User: The target is a low molecular weight protein arginine phosphatase from a Clostridiaceae bacterium: MTTNKKILFVCTGNTCRSPMAEALFNTMNTNDQWQAESAGLAAFDGEGPSDTAVAVMRDVYSADISGHRSRRFDCRMMDQVDWILTMSPAQRDQLRWLCPDSEDRIMTLGDLAEEPETVIVDPYGRDYETYRSTAGELAALIEKIIAKMT
The starting nanobody is: QVQLQQSGGGLVQAGGSLRLSCAASGRDIDQYKPGWFRQAPGKEREFVGGIRNNDGRTTYADSVRGRFTISRDDAKATVYLQMNSLKPEDTAVYYCATVDAEELGDGGLFEMIWGQGTQVTVSS

Structure prediction before any mutation:
Amino acid sequence: MTTNKKILFVCTGNTCRSPMAEALFNTMNTNDQWQAESAGLAAFDGEGPSDTAVAVMRDVYSADISGHRSRRFDCRMMDQVDWILTMSPAQRDQLRWLCPDSEDRIMTLGDLAEEPETVIVDPYGRDYETYRSTAGELAALIEKIIAKMT
Amino acid sequence: QVQLQQSGGGLVQAGGSLRLSCAASGRDIDQYKPGWFRQAPGKEREFVGGIRNNDGRTTYADSVRGRFTISRDDAKATVYLQMNSLKPEDTAVYYCATVDAEELGDGGLFEMIWGQGTQVTVSS
Repeated sequence: MTTNKKILFVCTGNTCRSPMAEALFNTMNTNDQWQAESAGLAAFDGEGPSDTAVAVMRDVYSADISGHRSRRFDCRMMDQVDWILTMSPAQRDQLRWLCPDSEDRIMTLGDLAEEPETVIVDPYGRDYETYRSTAGELAALIEKIIAKMT
Repeated sequence: QVQLQQSGGGLVQAGGSLRLSCAASGRDIDQYKPGWFRQAPGKEREFVGGIRNNDGRTTYADSVRGRFTISRDDAKATVYLQMNSLKPEDTAVYYCATVDAEELGDGGLFEMIWGQGTQVTVSS
């Protein structure tokens, strides 16, 4: 059985949190009905991921995100995906305001993982251990999300 | 080409109230879809509340629901943020913003148009 169900992970710049979340989901997920992509609320198109995010994903998760290129979110992406997962309630609420016709499909990672107050803090400009900690928080939430989908 | 001019703000004791105003002017003003954001020192700018473009209803971030109210006066092209029961954690620079409706129609891209910002300080 095949399906084209898709998750869109959204952060601000699409160079740190959401590319890591995309790669973690696609690496950890064994359910072939789901795929992940990512975008950014204020991204500039075509930027590569943070060097530190690349390093953490390679070193800890054996995942190569160096080919990722950022893209700016727009509401028409809702036509191509089934869920939007944001890093914070503030980002979720902003997207629901911007794209109200699709608000039911816009959640935080925490909403879906049953940890609704969770905020994945922006690691931009911080050190390797901050990025590793951020990736670990994402991985823990994504593990719970994948478990609910099976 | 919408321009946003903010007014209001200031220092208030915890438990107090303030009203912020955001007046829109310029071309295509009837396509104005206002939202309010805030940014505390060292934090990302966050959504506070706004008027939804599909049904005109107001929506609020969980942290302010029940305490903040958005209203507007279409004749003045002005939107208001009434802030009640203020807490020290509400201290931030508050911004009104809108989305350029022409860009929404051109493929879903949204460029935010921001007001100049207004400091709100809530003392304990």
How does it sit?

Expert: All structures and binding effects here are inferred by computation, not measured. Numbering is sequential along each chain. The binder's framework F37 and F47, CDR2 T59 and CDR3 M112 surround W97 on a target helix. CDR3 F110 lies against target F73, D74 and L98, while framework E44 and D62 form salt bridges with target R17 and R92, respectively.

User: Call the running best the parent. What do N54->L and V99->L do?

Expert: This candidate ranks far lower. In the parent, CDR2 N54 touches target P100 and hydrogen-bonds to D101, while CDR3 V99 grazes target L98. Leucine cannot supply that bond, but without a reliable pose the cause is uncertain.

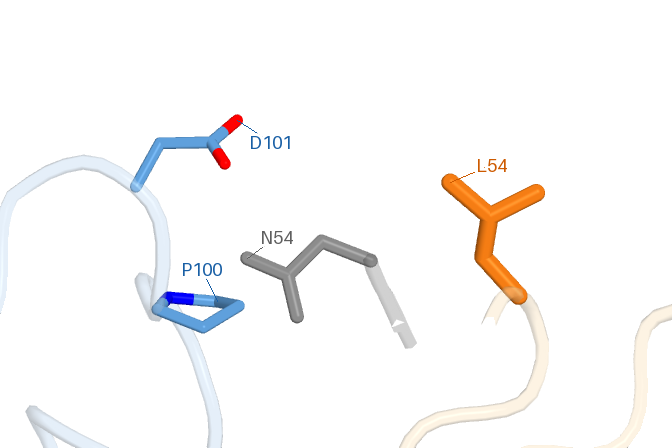
N54->L overlaid on the parent's pose, with the old side chain gray, the new orange, and target P100 and D101 blue. The close-ups each come from a single predicted structure, whose polar contacts are dashed; the text follows the consensus of the predictions, so the two can differ.

User: What about D28->T, R52->H and M112->F?

Expert: Predicted binding is improved, making this the parent. CDR2 H52 trades a salt bridge with target E103 for packing on W97, keeping P100. F112 reaches target L98 as well as W97. Position 28 makes no lasting contact either way, and binder N54 loses its contacts. Aromatic rings plausibly suit this hydrophobic patch, though no mutation is tested alone.

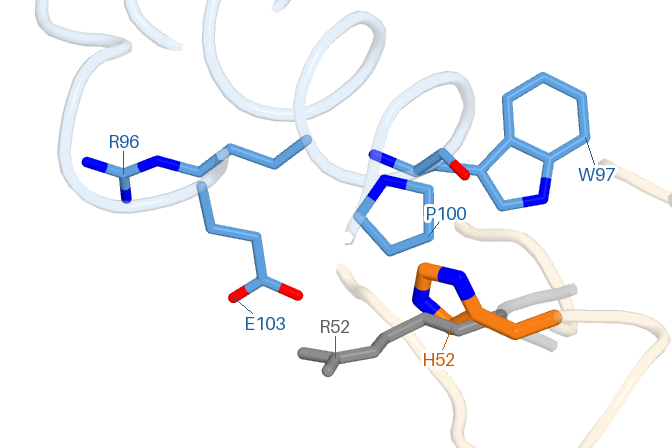
R52->H with target W97, P100 and E103.

User: And K33->G with F110->L?

Expert: The candidate scores far below the parent and cannot be placed reliably. CDR1 K33 normally lies against target W97 and bonds to its backbone, while F110 covers target D74 and L98. Shrinking both may remove support from the patch.

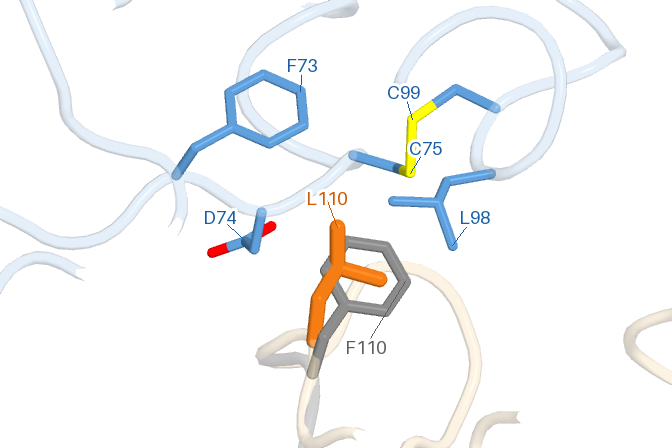
F110->L with target F73, D74 and L98.

User: How do G107->Y and F112->Y fare?

Expert: They rank lower. CDR3 position 107 loses its backbone hydrogen bond to target R76. Y112 keeps target W97 and gains a bond to Q94 but loses L98, so the new polar contact apparently does not repay the losses.

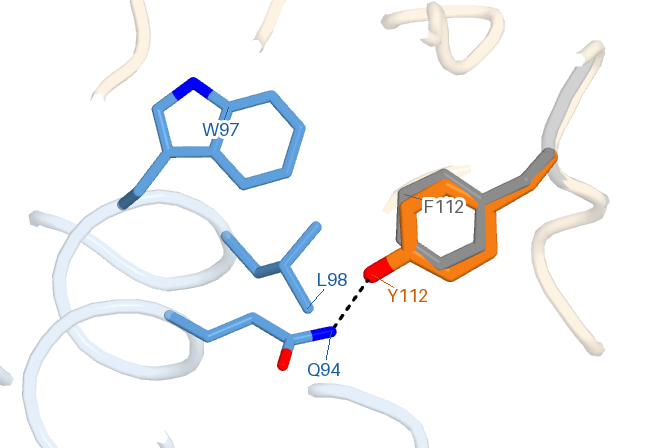
F112->Y with target Q94, W97 and L98.

User: What happens with P34->T, L109->Y and F112->R?

Expert: The predicted effect is negative. CDR1 position 34 still only brushes target W97, and CDR3 Y109 adds a hydrogen bond to target D45. R112 bonds to the target's L41 backbone but leaves W97 and L98, bringing positive charge near R72. Binder F37 and H52 also lose W97. Lost packing and repulsion probably outweigh the new bonds.

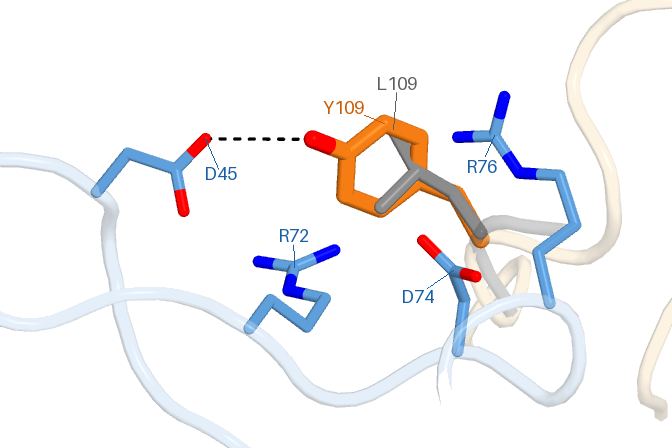
L109->Y with target D45 and R72.

User: And G50->N with D106->E?

Expert: Predicted binding is greatly reduced, with no dependable pose. In the parent, CDR2 G50 skims target W97 and CDR3 D106 skims target R76. Crowding at 50 is possible, but such light contacts do not explain the result.

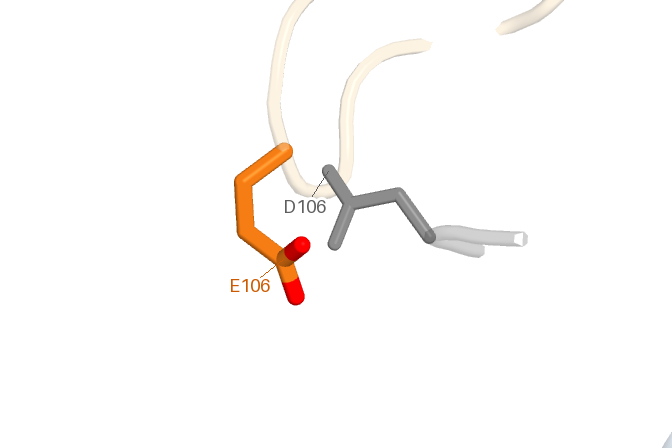
D106->E overlaid on the parent's pose, with no target residue near enough to draw.

User: What about K33->A, F110->L and F112->L?

Expert: This candidate ranks much lower. A33 still touches target W97 but loses the hydrogen bond, and binder T59 loses W97 too. Neither leucine reaches target L98 as the phenylalanines do, suggesting that size and shape matter alongside hydrophobicity.

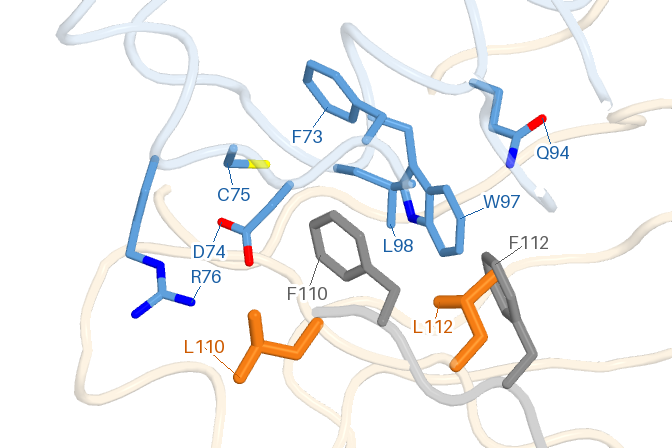
F110->L and F112->L with target D74, W97 and L98.

User: What do R57->K and G107->T give?

Expert: They score above the parent and are carried forward. CDR2 position 57 gives up a salt bridge with target E103, while T107 keeps the backbone bond to target R76. Nearby, binder L104 gains target L98, binder L109 gains target D74, and binder G108 pairs backbones with target C75. A better-seated CDR3 may explain the pair's gain.

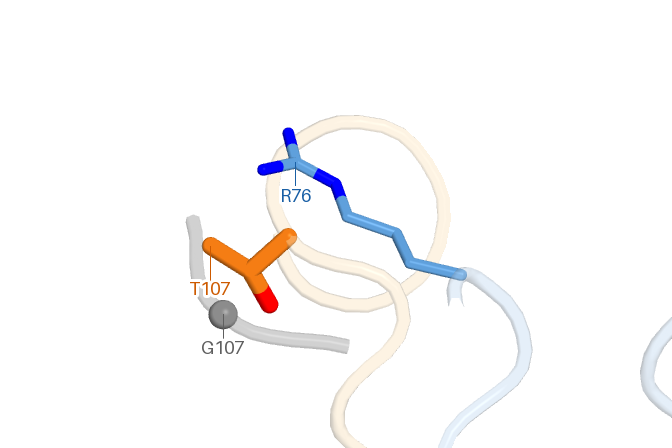
G107->T with target R76.

User: And K33->G, V99->I and L104->Q?

Expert: The predicted effect is strongly negative, and no trustworthy pose emerges. The parent's K33 and L104 both rest on target L98, which V99 grazes. Removing lysine's bond to the target W97 backbone while making 104 polar could undermine this patch.

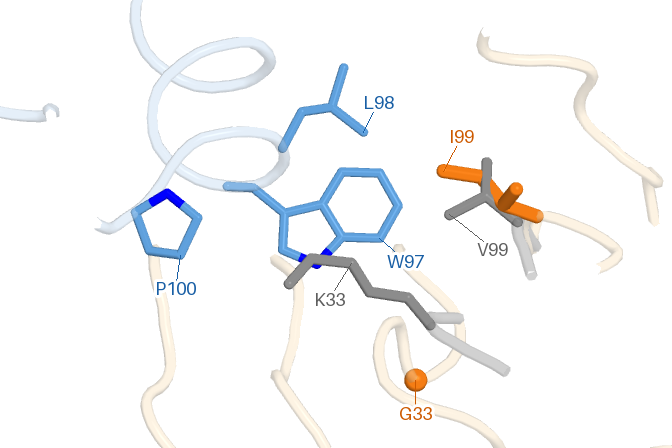
K33->G and V99->I with target W97, L98 and P100.

User: How about P34->I with F110->L?

Expert: The pair scores far below the parent. Position 34 remains marginal, while L110 loses target F73, L98 and the backbone bond to R72. The hydrogen bonds from binder K33 and G108 also disappear, so the ring may help seat the loop.

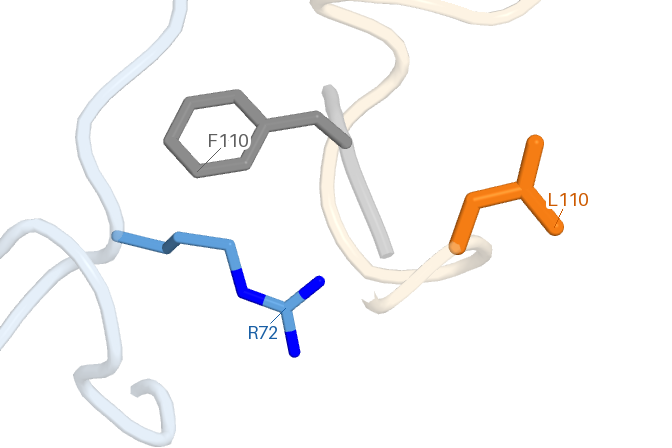
F110->L with target R72, the parent overlaid on the new pose.

User: What about G105->R and E111->D?

Expert: This candidate ranks higher and becomes the parent. In CDR3, position 105 has no persistent contact before or after, and the shorter D111 keeps the salt bridge with target R72. Binder E46 gains target A90 and binder F110 gains target C75, while binder E44 stops packing against the like-charged target D122. The benefit may be an indirect adjustment of fit.

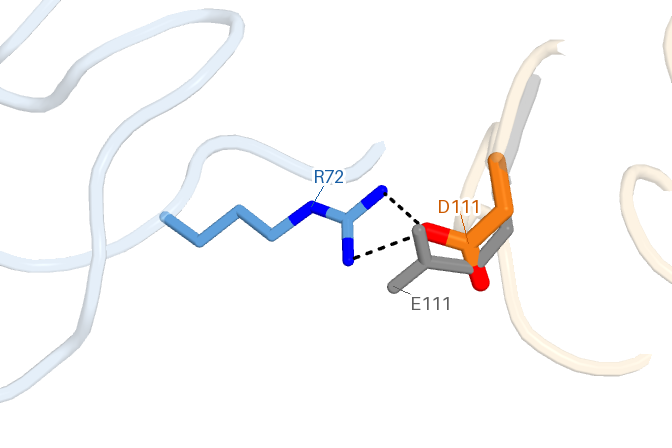
E111->D with target R72.

User: And I51->V, L104->G and D111->Y?

Expert: Predicted binding is sharply reduced. CDR2 V51 preserves the backbone bond to target W97, but G104 loses target L98 and Y111 forfeits the salt bridge with target R72. Binder G108 also loses its backbone pairing. New contacts from binder K33 and V99 apparently cannot compensate.

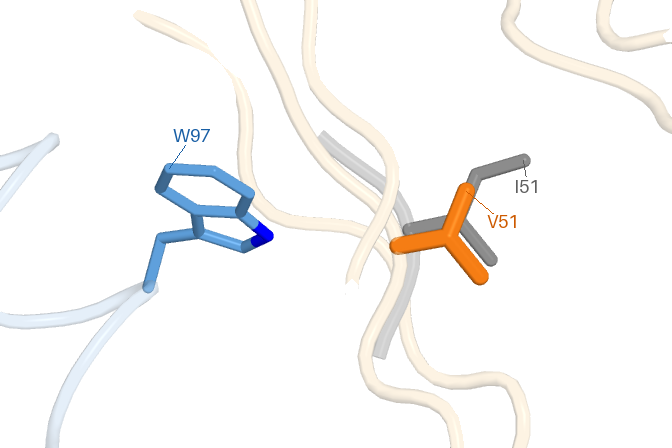
I51->V with target W97.

User: What do G50->R and V99->A do?

Expert: They rank far lower, without a credible pose. The parent's G50 and V99 only skim target W97 and L98, respectively. Arginine, like asparagine, may be too large at 50, though neither is tested alone.

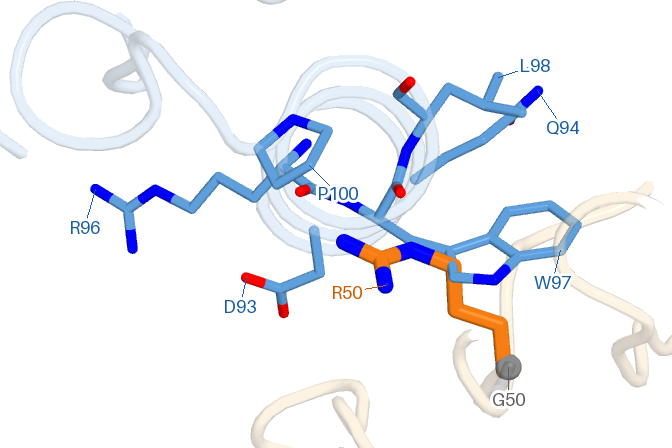
G50->R overlaid on the parent's pose, with target D93, R96 and W97.

User: How do G35->L and F112->E fare?

Expert: The predicted effect is strongly negative. CDR1 L35 presses on target W97, which glycine only brushes, but binder F37 loses that contact. E112 swaps target W97 and L98 for a salt bridge with R72. Either charge at 112 seems a poor substitute for hydrophobic packing.

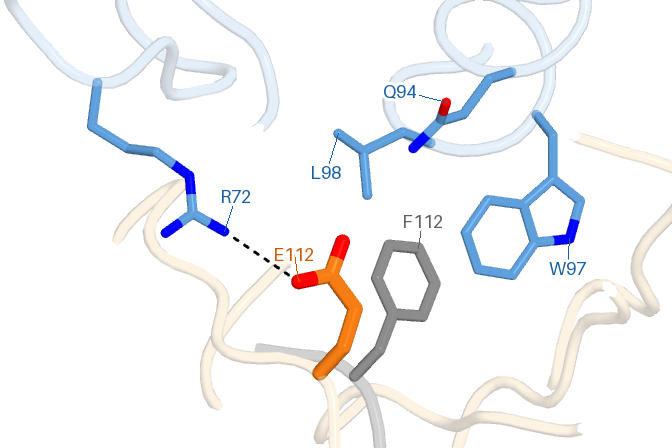
F112->E with target R72, W97 and L98.

User: And K33->N with G35->P?

Expert: This candidate scores far below the parent. The shorter N33 loses target L98 and the bond to W97. P35 meets target W97 while binder F37 again loses it, suggesting that added bulk at 35 displaces existing packing.

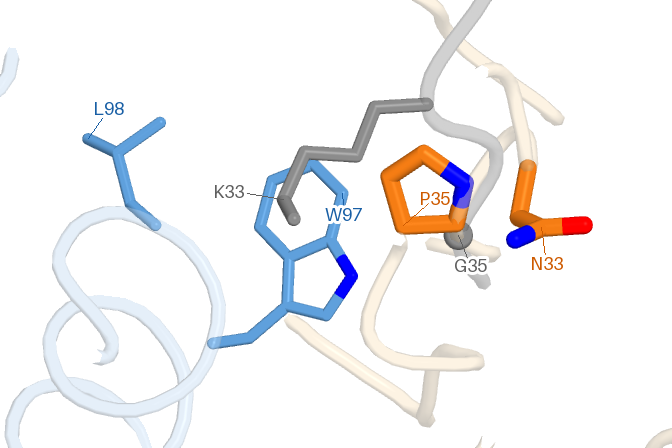
K33->N and G35->P with target W97 and L98.

User: What about T107->I and G108->A?

Expert: Predicted binding is greatly reduced. Binder positions 107, 108 and 110 lose their backbone bonds to target R76, C75 and R72, respectively. The loop may need glycine's flexibility at 108, or may tolerate a large hydrophobic residue poorly at 107.

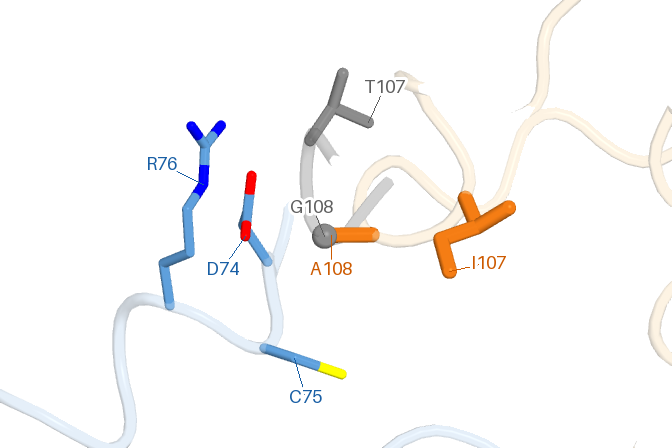
T107->I and G108->A with target D74, C75 and R76.

User: Which design is best overall?

Expert: The one carrying D28->T, R52->H, R57->K, G105->R, G107->T, E111->D and M112->F ranks far above the start, with a confidently predicted interface: QVQLQQSGGGLVQAGGSLRLSCAASGRTIDQYKPGWFRQAPGKEREFVGGIHNNDGKTTYADSVRGRFTISRDDAKATVYLQMNSLKPEDTAVYYCATVDAEELRDTGLFDFIWGQGTQVTVSS

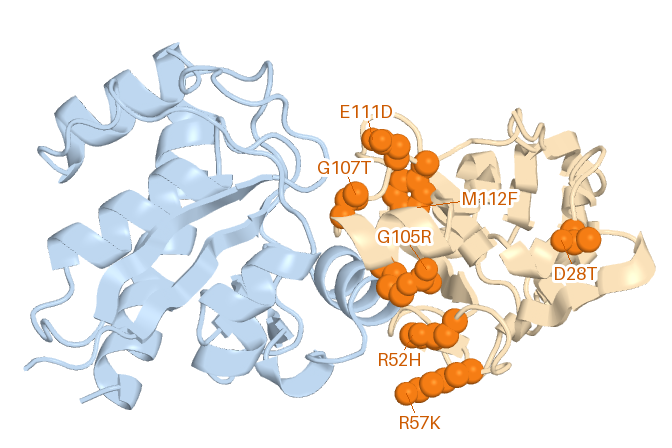
The final complex, with the target pale blue, the binder pale orange and mutated side chains as orange spheres.

User: What does this target want from a binder?

Expert: The predictions favor enclosing target W97 and L98 with aromatic binder residues at 37, 47, 52, 110 and 112, supported by L104 and the long, hydrogen-bonding K33. They also favor CDR3 backbone bonds to the target's R72 to R76 stretch, through binder T107, G108 and F110. Acidic binder residues at 44, 62 and 111 complement target R17, R92 and R72.

Because mutations come in groups, individual preferences remain inferences. The predictions argue against shortening binder K33, enlarging G35, G50 or G108, replacing F110 with leucine, losing the hydrophobic side chain at 104 or the acid at 111, and trading F112's packing for charge or a hydrogen bond.